# Minibinder substitutions against a Bet v I/major latex protein domain

The target is a Bet v I/Major latex protein domain-containing protein from Pentapetalae.

Target sequence: MVSGQVSHELEVAAPAAKVWEIYGTLQLPKLVEENLTTILEKIEVVEGEGGVGTVLNLHFVPGVFKFKSYKEKYTKVDDEKLVKEAEVVEGGYLDFGFTLYRTRFEIIEKKDDESAAAASSIIKSTIEYEVKDDEYSAQNLSLVSIDPLAAIALLAQNQLTNNNTN

Starting minibinder: QKVILIPIPHKDEENDEVYFSLGLVIDPSLEDLEKYYEEVKEEYGDNEKYQEAMEVFAREFPKYKKLVKKLNQ

All structures and binding outcomes here are predictions from modelled complexes, not measurements.

## Trial 1: Serine in place of Ile6

The binder's Ile6, on its first strand, only grazes target Thr38. With serine introduced, predicted affinity falls, and the starting design remains the reference. The complex cannot be modelled confidently. So slight a contact hardly explains the loss; isoleucine may instead support the binder's strand.

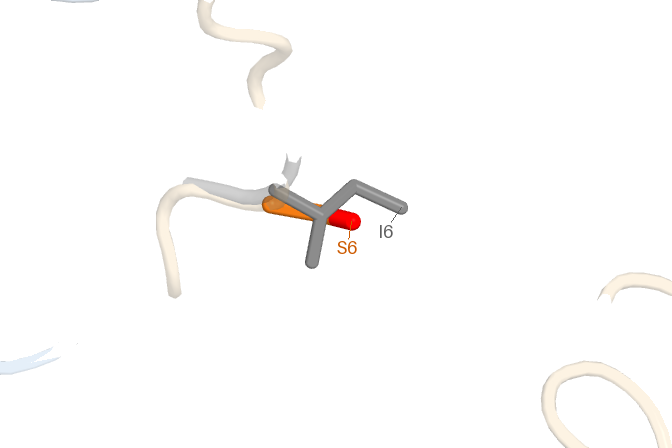
Serine in place of Ile6, with the old side chain gray, the new one orange, and no target residue (blue in close-ups) near enough to draw. These views use one predicted model apiece and draw its polar contacts as dashes; a bond that most other predictions lack is treated as absent in the text.

## Trial 2: Lysine in place of Ile6, isoleucine in place of Arg59

Binder Ile6 skims target Thr38, while Arg59, on helix 2, hydrogen-bonds to the backbone of target Pro62. Following both substitutions, the binder is predicted to bind more weakly. Neither new residue keeps a consistent target contact. Binder Asp12 gains a hydrogen bond to target Gln139 and binder Leu24 reaches target Leu154, but binder Leu5 loses its backbone hydrogen bond to Thr38. Either substitution could be responsible.

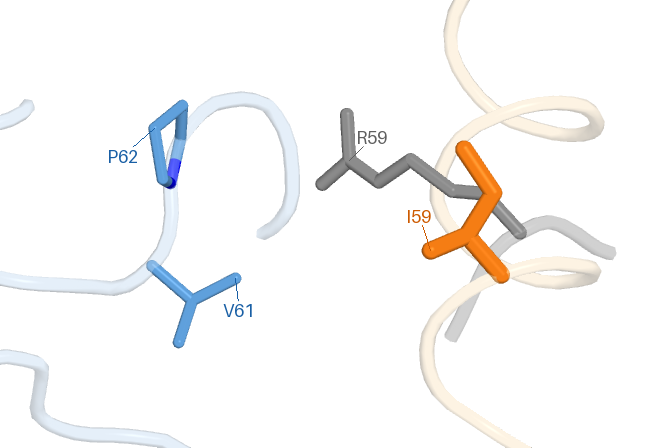
Isoleucine in place of Arg59, with target Val61 and Pro62.

## Trial 3: Valine in place of Phe20

Phe20, on the binder's second strand, rests against target Val64. With valine in place, expected binding is about the same, and the reference stands. Val20 only brushes target Val64 and Phe65, suggesting that the ring's contact contributes little.

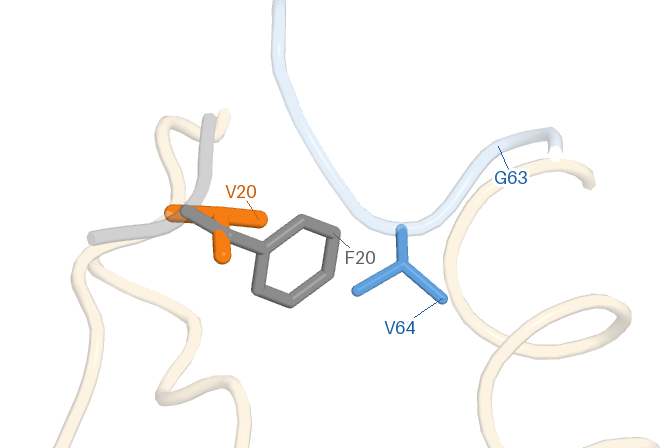
Valine in place of Phe20, with target Gly63 and Val64.

## Trial 4: Isoleucine in place of Phe20, glutamate in place of Val56

Binder Phe20 meets target Val64, and Val56, on helix 2, lies against target Gly63. With the pair introduced, computed affinity drops, and no reliable placement emerges. Since valine is tolerated at position 20, a charge beside this largely nonpolar target loop is the likelier cause, though neither substitution is tested alone.

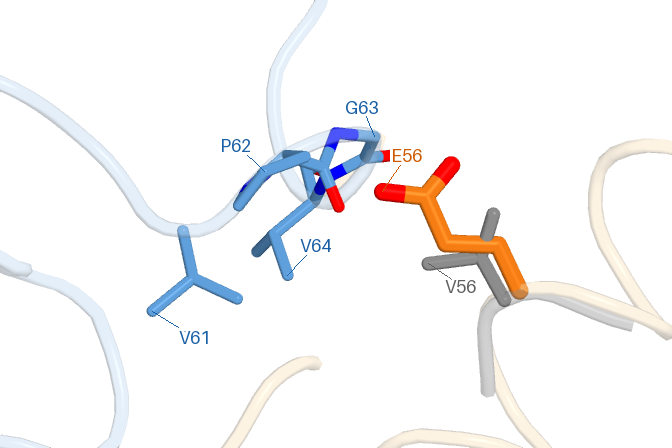
Glutamate in place of Val56, overlaid on the earlier design's pose, with target Val61, Pro62, Gly63 and Val64.

## Trial 5: Threonine in place of Leu5

Leu5, on the binder's first strand, nestles among target Leu36, Ile39, Asp147, Pro148 and Ala151, and makes a backbone hydrogen bond with Thr38. Following the change to threonine, modelled binding is weaker and the binder's position becomes uncertain. A shorter, partly polar side chain probably fills this mostly hydrophobic pocket poorly.

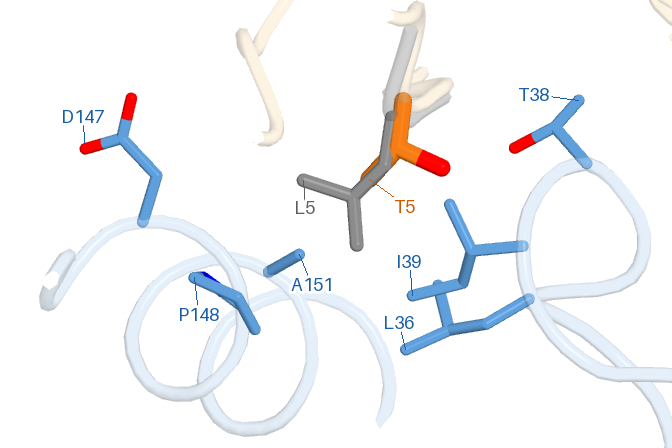
Threonine in place of Leu5, overlaid on the earlier design's pose, with target Leu36, Thr38, Ile39, Asp147, Pro148 and Ala151.

## Trial 6: Arginine in place of Leu5

Binder Leu5 occupies the pocket between the target's Leu36–Ile39 loop and its Asp147–Ala151 helical stretch. With arginine there, the binder is expected to bind far worse. The model finds no dependable arrangement. Burying a long, charged side chain is probably costly, even with target Asp147 nearby.

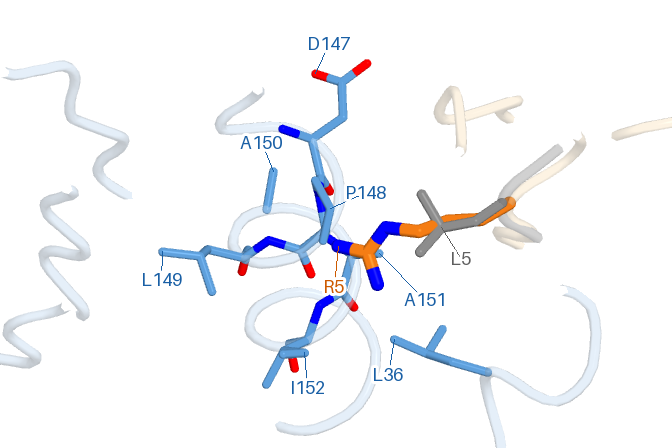
Arginine in place of Leu5, overlaid on the earlier design's pose, with target Leu36 and Asp147 through Ile152.

## Trial 7: Lysine in place of Glu14

Glu14, in the loop between the binder's strands, makes only glancing contact with target Gln139. With lysine introduced, predicted affinity rises, and this variant becomes the reference. Lys14 forms a salt bridge with target Glu135. Reversing the charge plausibly turns repulsion into attraction.

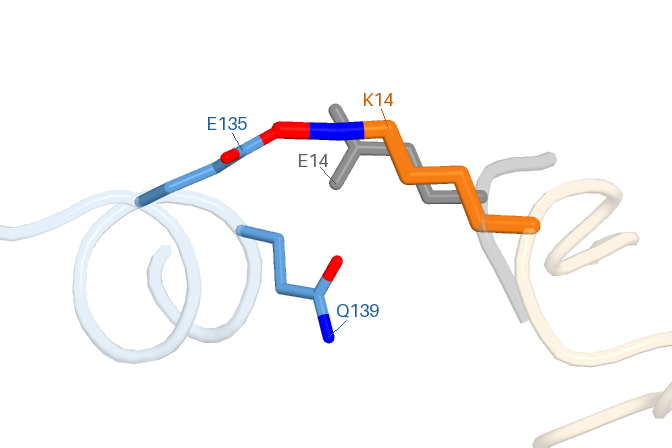
Lysine in place of Glu14, with target Glu135 and Gln139.

## Trial 8: Tryptophan in place of Leu24

Leu24, on the binder's second strand, contacts target Asp147 and Ala151 and has a backbone hydrogen bond to Asp147. Following the substitution, the binder is predicted to bind much more weakly. Trp24 spreads across target Asp147, Ala150, Ala151 and Leu154, but the hydrogen bond is gone. The bulky ring may keep the strand from seating against the target helix.

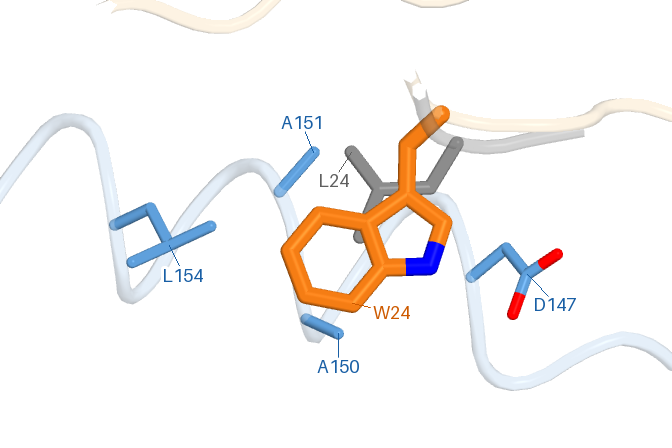
Tryptophan in place of Leu24, with target Asp147, Ala150, Ala151 and Leu154.

## Trial 9: Tyrosine in place of Leu5

Binder Leu5 sits in the pocket lined by target Leu36, Ile39, Pro148 and Ala151. With tyrosine in place, expected binding is far worse, and the complex cannot be placed with confidence. Taken with threonine and arginine, this suggests that the pocket needs both leucine's size and its nonpolar character.

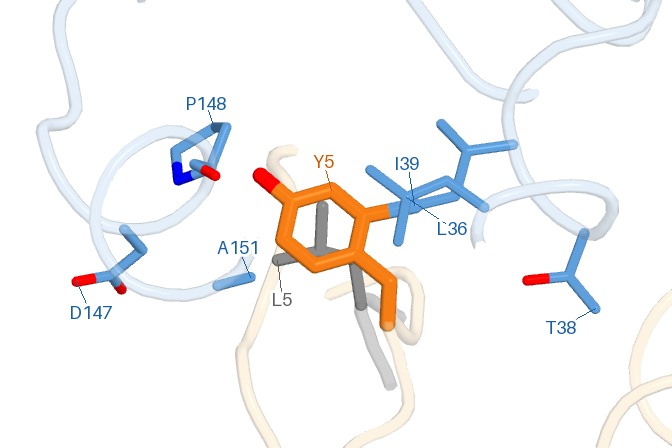
Tyrosine in place of Leu5, with target Leu36, Thr38, Ile39, Asp147, Pro148 and Ala151.

## Trial 10: Glutamate in place of Asp12

Asp12, on the binder's first strand, lightly touches target Gln139. With glutamate introduced, computed affinity falls. Glu12 hydrogen-bonds to Gln139, and binder Tyr19 gains contact with target Lys66. These gains do not explain the decline, although the longer side chain may suit the local geometry less well.

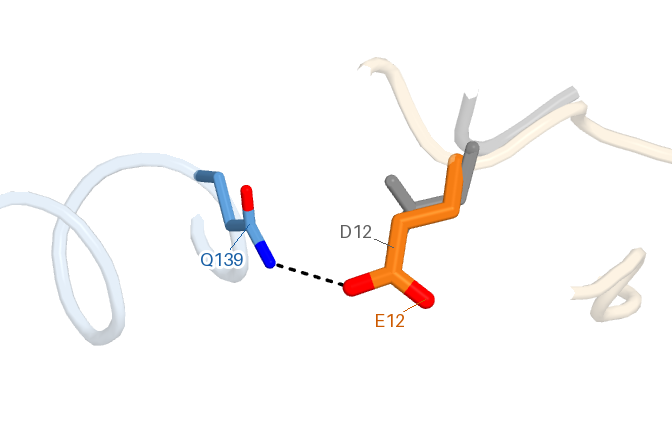
Glutamate in place of Asp12, with target Gln139.

## Trial 11: Tryptophan in place of Ile26

Ile26, on the binder's second strand, leans on target Leu154. Following the change to tryptophan, modelled binding is about as strong as before, so the reference is kept. Trp26 also meets Leu154, while binder Leu5 loses contact with target Ala151 and binder Leu24 loses its hydrogen bond to target Asp147. This site seems to accept bulk without rewarding it.

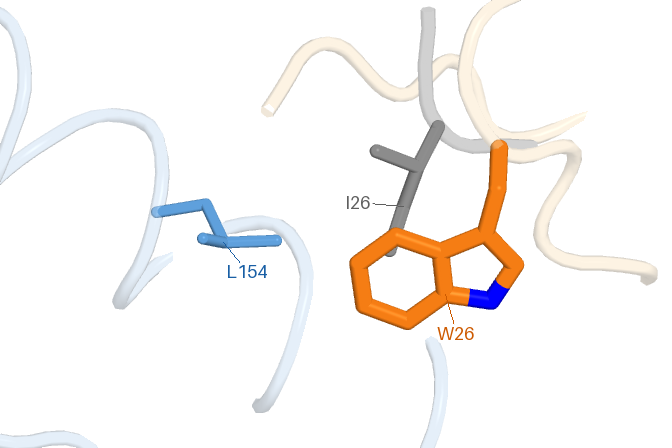
Tryptophan in place of Ile26, with target Leu154.

## Trial 12: Valine in place of Ile6

Binder Ile6 has only marginal contact with target Thr38. With valine there, the binder is expected to bind worse. Val6 has no lasting target contact, though binder Tyr19 picks up target Lys66. Valine also favors strands, so strand preference alone is not the explanation; isoleucine's particular shape may matter within the binder.

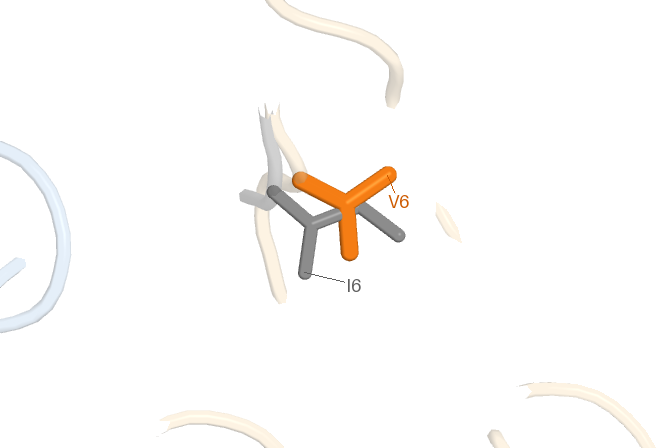
Valine in place of Ile6, with no target residue near enough to draw.

## Trial 13: Tyrosine in place of Gln1, threonine in place of Leu5

The binder's N-terminal Gln1 makes a backbone hydrogen bond with target Asn158, and Leu5 fills the pocket beside target Ile39 and Pro148. With both substitutions introduced, predicted affinity falls sharply and the binding arrangement is unresolved. Thr5 is already unfavorable alone and probably contributes; tyrosine's own effect is uncertain.

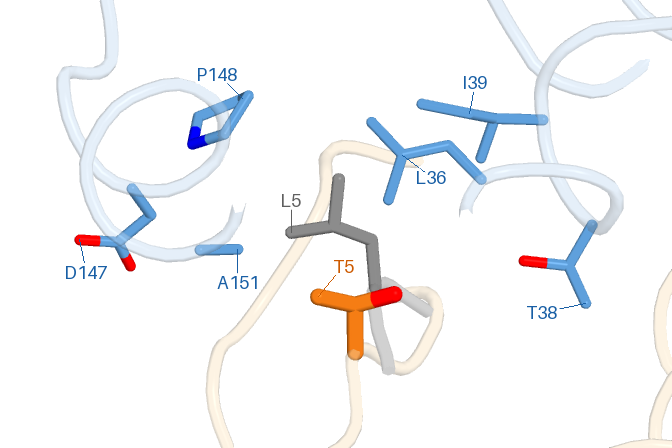
Threonine in place of Leu5, with target Leu36, Thr38, Ile39, Asp147, Pro148 and Ala151.

## Trial 14: Serine in place of Pro7, glutamate in place of Leu67

Binder Pro7, on the first strand, sits against target Val64, and Leu67, on helix 2, skims target Thr37 and Thr38. Following these substitutions, the binder is predicted to bind more strongly, and both enter the reference.

Ser7 hydrogen-bonds to the Val64 backbone, which proline cannot do as a donor, and Glu67 settles against Thr38. Binder Gln1 gains contact with target Leu154 and binder Tyr19 with target Lys66 and Leu143, while binder Leu5 loses target Asp147. Either new residue could account for the improvement.

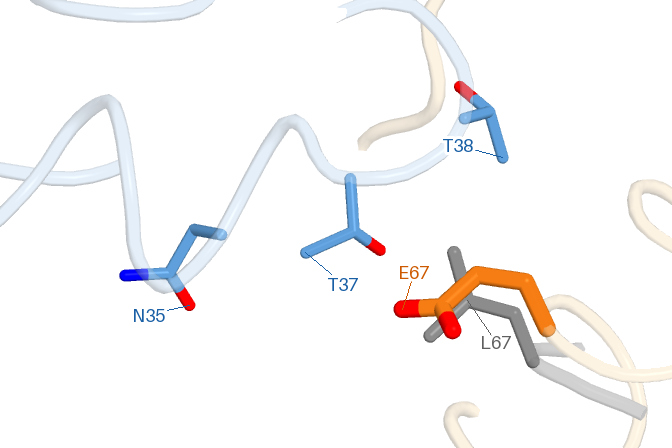
Glutamate in place of Leu67, with target Asn35, Thr37 and Thr38.

## Trial 15: Asparagine in place of Asp12

Binder Asp12 is in faint contact with target Gln139. With asparagine in place, expected binding is far worse, and the model yields no trustworthy complex. Glutamate keeps the charge and asparagine the size, yet both fare worse, so the position may need both properties. The contacts do not show why.

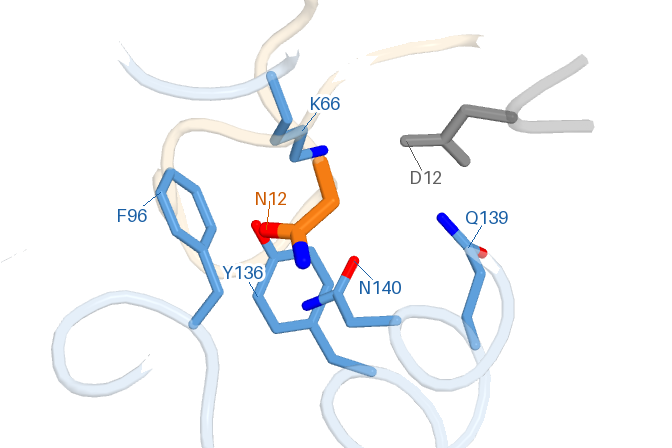
Asparagine in place of Asp12, overlaid on the earlier design's pose, with target Lys66, Phe96, Tyr136, Gln139 and Asn140.

## Trial 16: Asparagine in place of Glu60

Glu60, on the binder's helix 2, lies against target Val64. With asparagine introduced, computed affinity rises greatly, making this the reference. Asn60 keeps that contact and hydrogen-bonds to the backbone of target Pro62, while binder Arg59 gives up its own bond there. Binder Ser7, Asp12 and Lys14 gain packing with target Val64, Gln139 and Glu135 respectively, and binder Gln1 loses target Leu154. A short, neutral hydrogen-bond donor probably suits this loop better than a carboxylate.

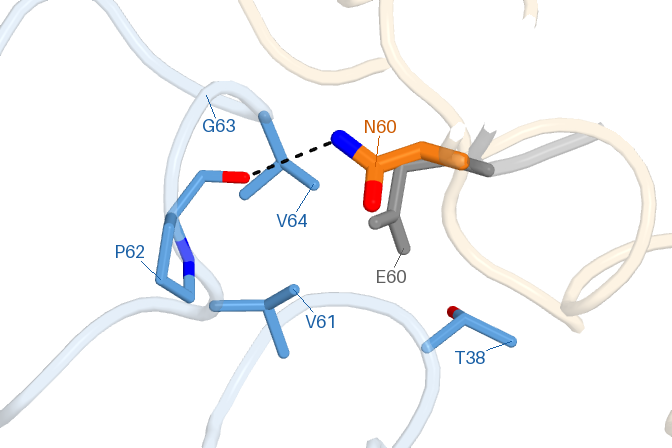
Asparagine in place of Glu60, with target Thr38, Val61, Pro62, Gly63 and Val64.

## Trial 17: Threonine in place of Val3, asparagine in place of Lys14

Binder Val3, on the first strand, contacts target Leu154 and Leu155, and Lys14 forms the salt bridge with target Glu135. Following both substitutions, modelled binding is much weaker, with no confident placement. Threonine brings a hydroxyl to a hydrophobic patch and asparagine removes the positive charge; either or both may be costly.

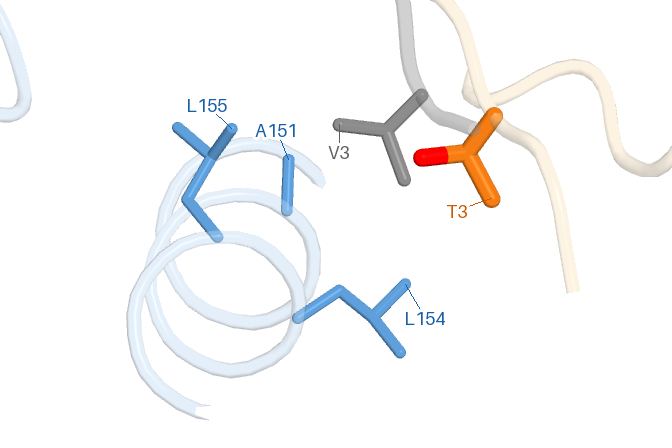
Threonine in place of Val3, with target Ala151, Leu154 and Leu155.

## Trial 18: Tryptophan in place of Ser21, threonine in place of Glu67

Binder Ser21, on the second strand, grazes target Val64, Phe65, Ser142 and Leu143, while Glu67 rests on target Thr38. With both replaced, the binder is expected to bind far worse. Trp21 presses against Ser142 and Thr67 still meets Thr38, but binder Asp12 and Tyr19 lose their contacts with target Gln139. Crowding by tryptophan is a plausible cause, though it cannot be separated from the change at position 67.

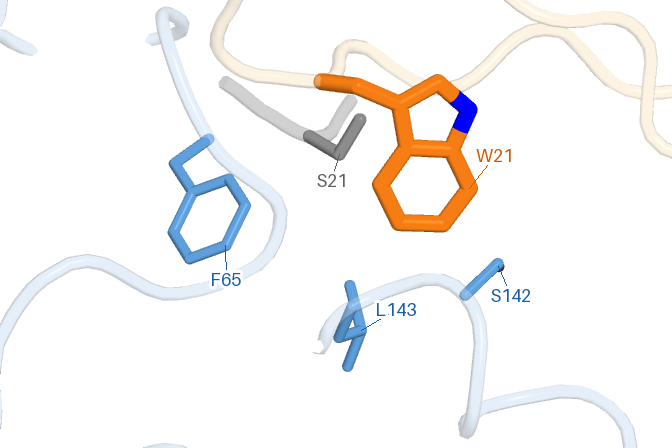
Tryptophan in place of Ser21, with target Phe65, Ser142 and Leu143.

## The best design

The reference from trial 16 is the best overall, carrying Ser7, Lys14, Asn60 and Glu67. It is predicted to bind far better than the starting design, with a confidently modelled interface.

Final sequence: QKVILISIPHKDEKNDEVYFSLGLVIDPSLEDLEKYYEEVKEEYGDNEKYQEAMEVFARNFPKYKKEVKKLNQ

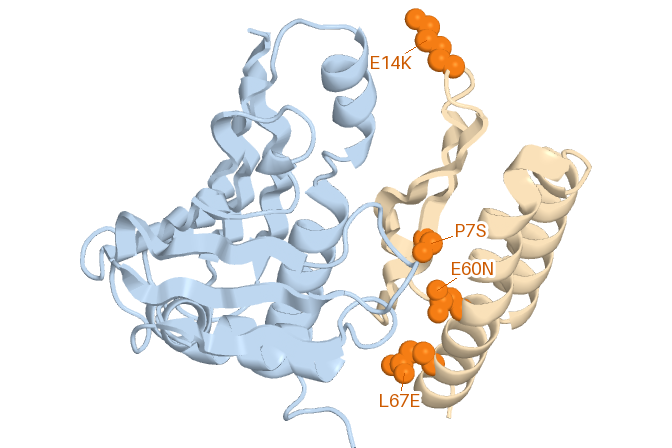
The final complex, with the target pale blue, the binder pale orange and the side chains that differ from the start as orange spheres.

## What this target wants from a binder

The predictions favor a closely fitted hydrophobic center. Binder Leu5 fills the pocket of target Leu36, Ile39, Pro148 and Ala151, with binder Leu22 alongside. Binder Val3, Leu24 and Ile26 cover the target helix from Asp147 to Leu155, and binder Tyr19 contacts target Lys66, Gln139, Ser142 and Leu143.

Around this center, the predictions favor lysine at binder position 14, facing target Glu135, and asparagine at 60, bonding to the target's Pro62 backbone. Ser7 and Glu67 are favored as a pair. Binder Ile6 and Asp12 are best retained, while position 20 tolerates valine and 26 tryptophan.

The predictions argue against polar, charged or aromatic replacements for Leu5 and against tryptophan at 24. Bulk at 21 and charge at 56 are also suspect, though each appears only with another substitution. Added contacts alone do not ensure better predicted binding.